Side-chain replacements in a minibinder against a DUF4224 protein

The site on this DUF4224 domain-containing protein from Burkholderiales posed a problem of mixed chemistry. Along a helix and the loop after it, leucine, isoleucine and tyrosine lay among serine, histidines, arginines and exposed backbone. A binder had to cover the nonpolar surfaces while leaving the polar groups either a partner or access to water.

Target sequence: MATSLTLSKEELRDLTGYEQPSKQLAELHRRGFHRAYIGRHGLVLERAHYEAVCQGATEKAKPKVRPIIRTPAHA

Starting minibinder, 78 residues: SMKERLERMEREIREMLEALKEVARERGDKKLEKFAEDMQISFDVGKSMFKRGEDLEIIRKQLEYVYEKLEERRRALN

Co-folded model of the target and the binder:
Amino acid sequence: MATSLTLSKEELRDLTGYEQPSKQLAELHRRGFHRAYIGRHGLVLERAHYEAVCQGATEKAKPKVRPIIRTPAHA
Amino acid sequence: SMKERLERMEREIREMLEALKEVARERGDKKLEKFAEDMQISFDVGKSMFKRGEDLEIIRKQLEYVYEKLEERRRALN
């Protein structure tokens, strides 16, 4: 299958589990693909966006909370 | 500005969807009801993009799709 700038209908079906574009769209946005949209010719998900979201998912969960440094409680 | 145009389009789509849902209910038209449900899902995604501050061009494409489909269906009802 030729590498394209957007995901194919088959890839979108496999990724979302739905055939209907409106349901595919909702599922994609629920999963973090916030740039997915339905255009004139169907659902559009750019491969670069798909890859970026997947890369972020493997790198997520880094804590943003600073370590709490506890001072000794005695003088 | 593009943001102001999209905000007007969002309000217009909301009104079109409300009107379409009312027609579907009044006529008992299940196919029209299903169409309205699909358009509502697509529209809600577009609104979410707006709230999130996504690329205005992507938001425009999503809202234009919804608007065009609603307008097409509205003409067919007349």

All structures and binding effects described here were computed, and none was measured.

The first variant carried Ser42Leu + Gln62His. Ser42, on the binder's second helix, only grazed target Ser22, Leu25 and Ile38. Gln62, on its third helix, lay against target Tyr37 and hydrogen-bonded to the Ile38 backbone. The calculation favored the pair, and it became the baseline. Leu42 settled against target Ser22 and Ile38, His62 kept the glutamine's interactions and added packing with Ile38, and binder Tyr65 now reached target Gly39. Better coverage of the nonpolar Ile38 was a plausible cause, though neither replacement was tested alone.

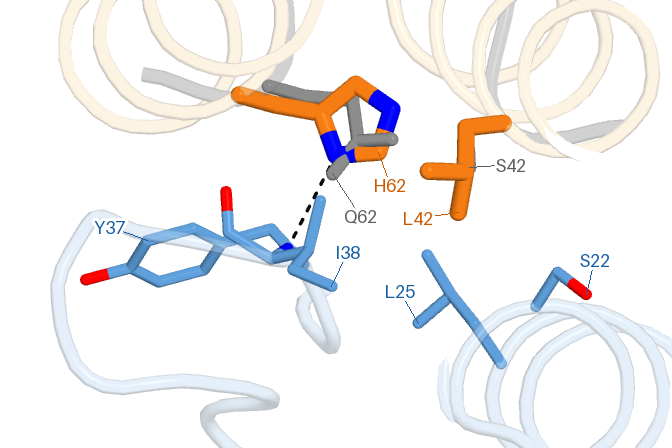
Ser42Leu + Gln62His, with old side chains in gray, new ones in orange, and target Ser22, Leu25, Tyr37 and Ile38 in blue. Here and below, any dashes link polar atoms that lie close in one sampled model; the text counts only contacts that most of the models share.

Next came Met39Asn + Tyr65Thr + Lys69Ala. Tyr65, on the third helix, rested on target Ile38 and Gly39, while binder Met39 and Lys69 had no lasting contact with the target. This variant was also favored, and all three replacements entered the baseline. Thr65 preserved the packing and added a hydrogen bond to the target's Ile38 backbone, whereas Asn39 and Ala69 stayed out of steady contact. Threonine's hydroxyl sits close to its own main chain, which may have suited a nearby target loop, but the other replacements could have contributed.

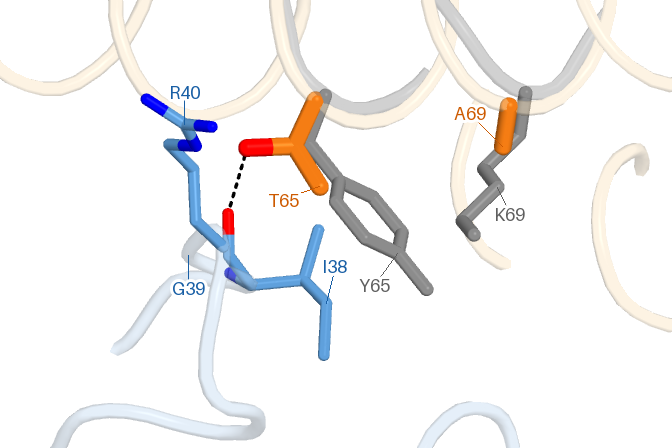
Tyr65Thr and Lys69Ala beside target Ile38, Gly39 and Arg40.

Leu42Phe + Arg52Asn altered the second helix. In this baseline Leu42 touched target Ser22, Leu25 and Ile38, and Arg52 leaned on target His34. The calculation strongly disfavored the variant and gave no reliable bound arrangement from which to read new contacts. A phenyl ring may have crowded the leucine's space, or asparagine may have fallen short of the histidine.

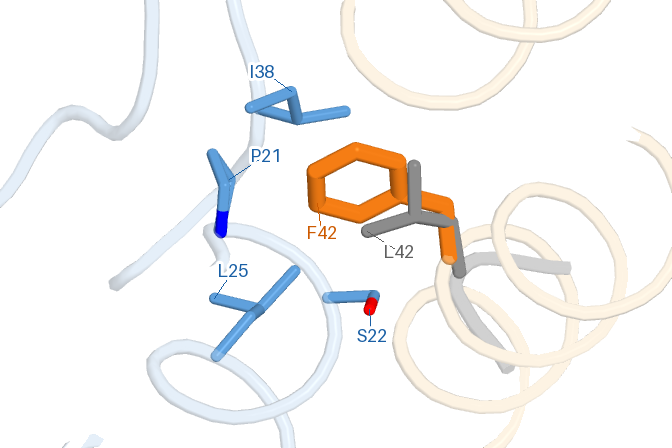
Leu42Phe overlaid on the baseline pose, with target Pro21, Ser22, Leu25 and Ile38.

Asp38Glu + Leu42Phe paired the same phenylalanine with a longer acid one turn away. Binder Asp38 had hydrogen-bonded to target Gln20 and Ser22 and packed against the serine. This pair too was heavily disfavored, and its placement was uncertain. The shared Phe42 came under suspicion, although glutamate's extra methylene could also have upset the hydrogen bonding.

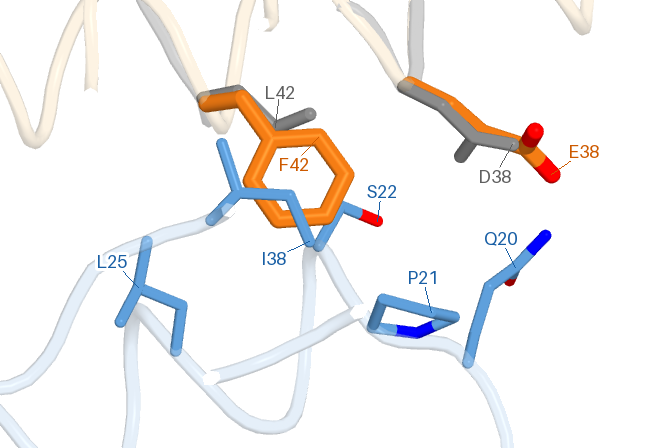
Asp38Glu + Leu42Phe on the baseline pose, near target Gln20, Pro21, Ser22, Leu25 and Ile38.

In Lys34Thr + Leu42His + Thr65Met, the replacements fell on a second-helix lysine hydrogen-bonded to target Gln20, the leucine touching target Leu25 and Ile38, and the threonine bonded to the Ile38 backbone. The variant was disfavored by a wide margin, with no dependable complex. Methionine lacks threonine's hydroxyl, and histidine would bring polar atoms to a largely nonpolar patch, so either might have been costly.

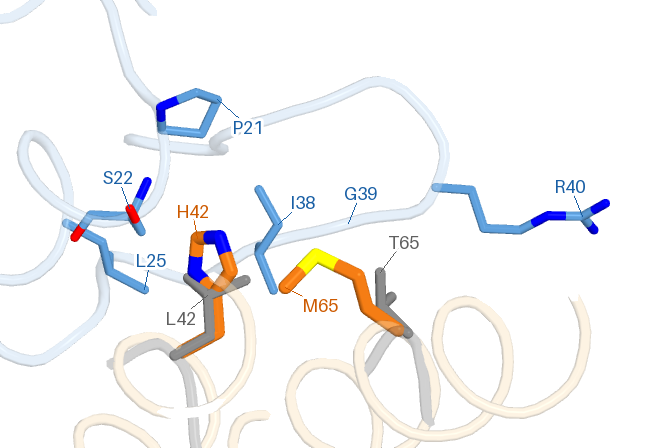
Leu42His and Thr65Met on the baseline pose, with target Pro21, Ser22, Leu25, Ile38, Gly39 and Arg40.

Arg52Gly, made alone, removed the second-helix side chain that lay against target His34. The calculation strongly disfavored it and could not place the binder with confidence. Lost packing on the histidine ring was one likely reason, and glycine's tendency to loosen a helix was another.

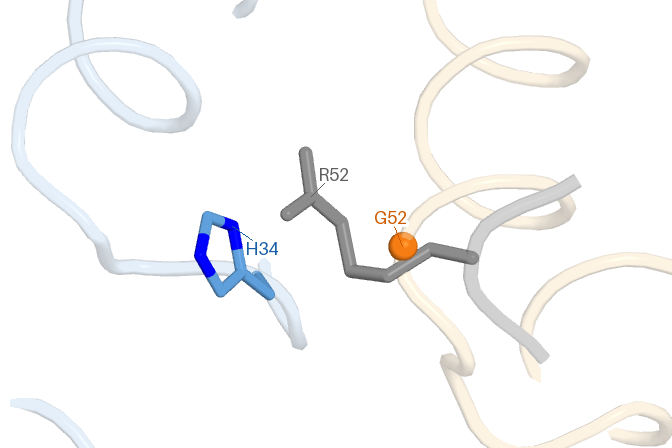
Arg52Gly superimposed on the baseline pose beside target His34.

Asp55Met + Lys61Leu exchanged two charged residues for nonpolar ones. Asp55, in the binder's loop, formed a salt bridge with target Arg35, and Lys61, on the third helix, lay along target Tyr37. The exchange was sharply disfavored, leaving the binding geometry unresolved. Methionine could not keep the salt bridge, and branched leucine may have fitted the tyrosine less well than lysine's flexible chain.

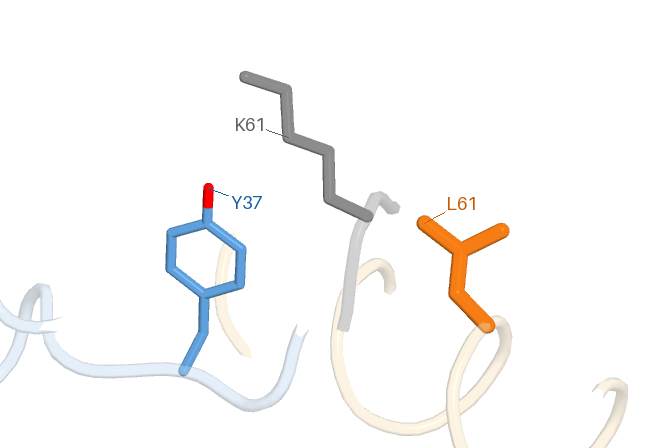
Lys61Leu on the baseline pose next to target Tyr37.

Val45Met + Ile58Asp + Lys61Ile involved both contacting helices. Val45, on the second, sat against target Leu25 and His29. On the third, Ile58 touched target Arg35 and Tyr37, and Lys61 shared that tyrosine. The calculation disfavored this variant greatly and yielded no trustworthy contacts. Putting a carboxylate where isoleucine had packed was a plausible penalty, inseparable here from the changes of shape at 45 and 61.

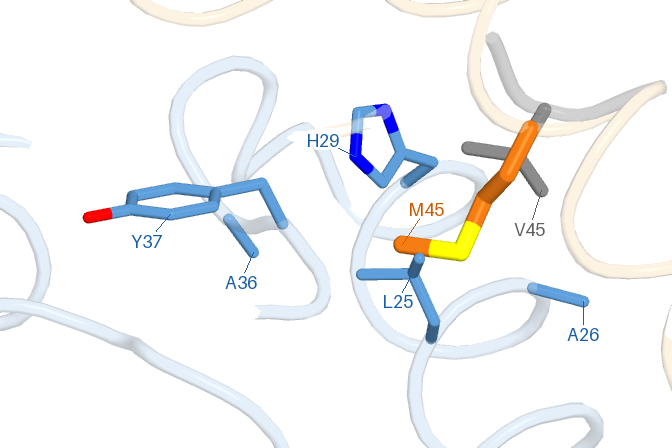
Val45Met on the baseline pose, with target Leu25, Ala26, His29, Ala36 and Tyr37.

Val45Gln + Arg52Leu + His62Phe replaced the binder's partners for target Leu25 and His29, for His34, and for Tyr37 and Ile38, respectively. It was strongly disfavored, and no convincing pose emerged. Phenylalanine retains a ring but has no side-chain group to hydrogen-bond with the target backbone, while glutamine would put an amide beside target Leu25. Any of the three replacements could have been responsible.

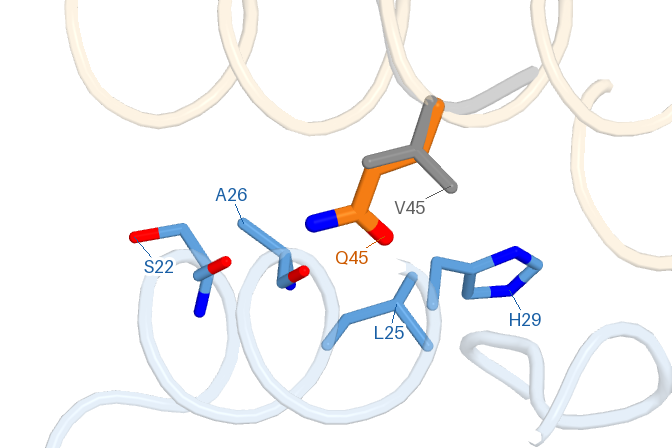
Val45Gln overlaid on the baseline pose, with target Ser22, Leu25, Ala26 and His29.

With Asp38Tyr + Ile41Ser + Arg52Leu, the binder changed at the aspartate and isoleucine that met target Ser22 and at the arginine on target His34. Again the calculation heavily disfavored the result and left its orientation in doubt. Disturbed hydrogen bonding and packing around the target serine might explain this, as might the shorter side chain at 52.

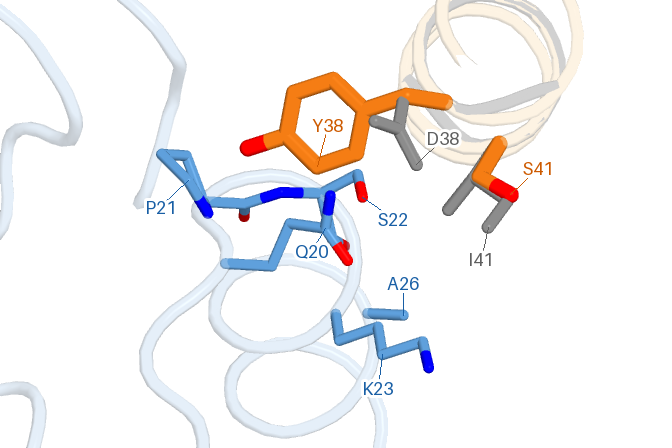
Asp38Tyr and Ile41Ser on the baseline pose, near target Gln20, Pro21, Ser22, Lys23 and Ala26.

Lys61Ala trimmed the lysine lying on target Tyr37 to a methyl group. This single replacement was strongly disfavored, with no reliable complex to inspect. Lysine's methylenes can pack on an aromatic ring and its charge can attract the ring face, so the loss of either may have mattered.

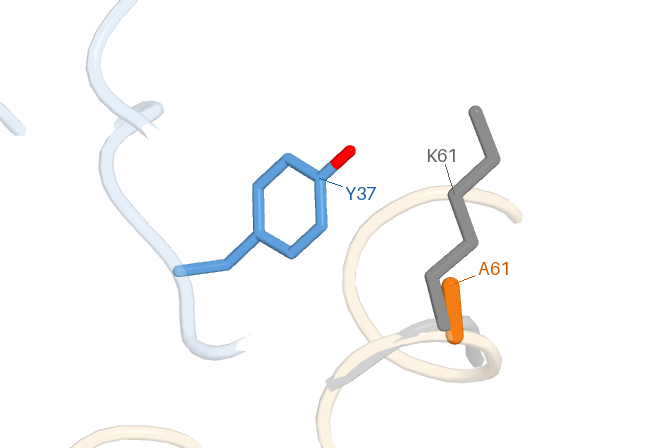
Lys61Ala superimposed on the baseline pose beside target Tyr37.

Leu42Ile + Val45Ser changed neighboring turns of the second helix, where both original residues touched target Leu25. The calculation disfavored the pair by a large margin and settled on no clear binding mode. Serine probably offered too little nonpolar surface, and isoleucine, though the same size as leucine, branches nearer the backbone and may have packed differently.

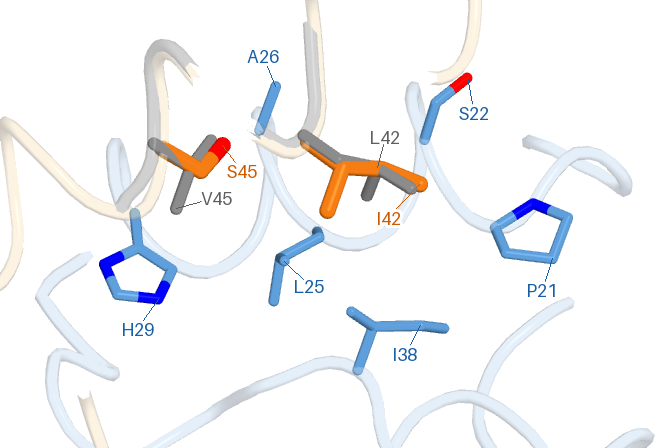
Leu42Ile + Val45Ser on the baseline pose, with target Pro21, Ser22, Leu25, Ala26, His29 and Ile38.

Leu42Asn + Ile58Asp + Lys61Leu altered the leucine facing target Ser22, Leu25 and Ile38, together with two residues resting on target Tyr37. It was sharply disfavored, and its contacts could not be assigned. Asparagine and aspartate are costly to strip of water, which probably made them poor substitutes for packed hydrocarbon. The loss of Lys61 may also have counted.

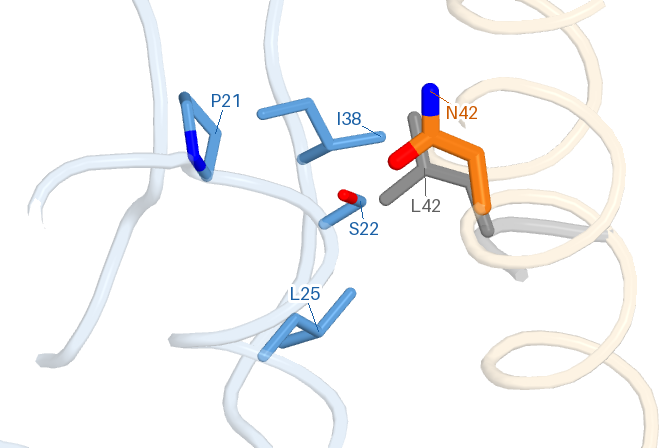
Leu42Asn on the baseline pose, near target Pro21, Ser22, Leu25 and Ile38.

Val45Asp changed only the valine against target Leu25 and His29. The calculation strongly disfavored it, producing no credible docked structure. Because aspartate is close to valine in size, the likelier problem was a charge buried beside the target leucine.

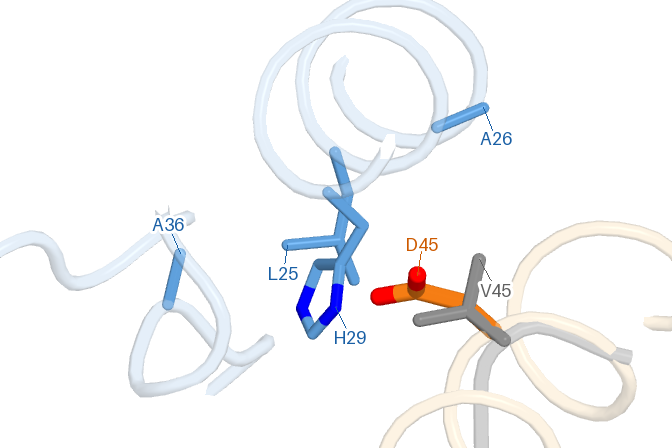
Val45Asp overlaid on the baseline pose, with target Leu25, Ala26, His29 and Ala36.

Val45Trp put a large aromatic group at that same contact with the target helix. It too was heavily disfavored and lacked a dependable pose. Nonpolar character alone appeared insufficient, and the indole probably needed more room than the facing helices allowed.

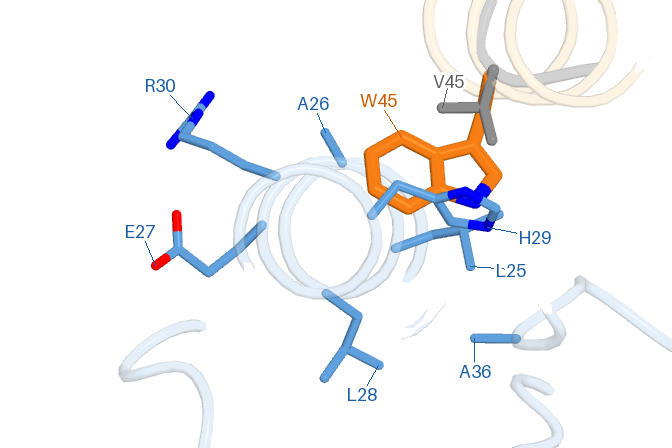
Val45Trp on the baseline pose, with target Leu25, Ala26, Glu27, Leu28, His29, Arg30 and Ala36.

Lys34His replaced the second-helix lysine that hydrogen-bonded to target Gln20. The calculation strongly favored this variant, and it became the baseline. The binder's new His34 made no persistent contact with the target, and binder Asp38 also lost its hydrogen bond to Gln20. The gain belonged to this replacement alone, but the contacts did not explain it.

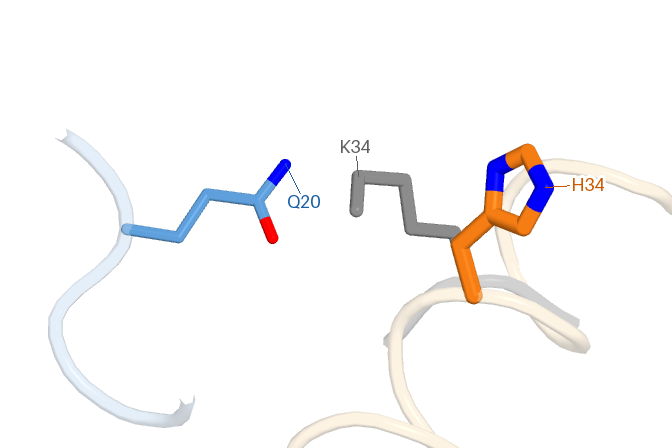
Binder Lys34His beside target Gln20.

The best design overall therefore carried Lys34His + Met39Asn + Ser42Leu + Gln62His + Tyr65Thr + Lys69Ala. It was strongly favored over the starting design, and its interface was predicted with confidence.

Final sequence: SMKERLERMEREIREMLEALKEVARERGDKKLEHFAEDNQILFDVGKSMFKRGEDLEIIRKHLETVYEALEERRRALN

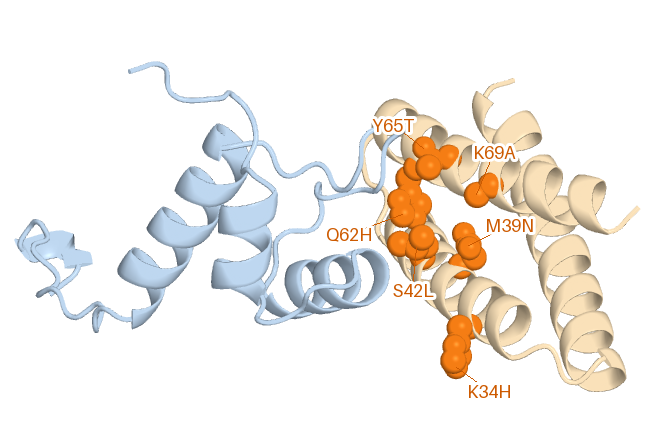
The whole final complex, with the target in pale blue, the binder in pale orange, and side chains that differ from the start as orange spheres.

Against the target helix, the predictions favored aliphatic side chains of moderate size: leucine at binder position 42, spanning target Ser22, Leu25 and Ile38, and valine at 45, against target Leu25 and His29. Binder Asp38 and Ile41 met target Ser22, and binder Met49 covered target His29. Along the target loop, the favored design kept Arg52 and Glu54 on target His34, and Ile58 and Lys61 on target Tyr37. Its His62 and Thr65 combined packing with hydrogen bonds to the target's Ile38 backbone. Histidine was preferred to lysine at binder position 34, and the final model did without hydrogen bonds to target Gln20 or the starting salt bridges to target Arg35 and Arg40.

The clearest things to avoid, according to the predictions, were an acidic or very bulky residue at binder position 45 and removal of the long side chains at 52 and 61, since each was disfavored alone. Exchanging Leu42 for an aromatic, polar or differently branched residue also looked unfavorable, although that evidence came only from combined replacements.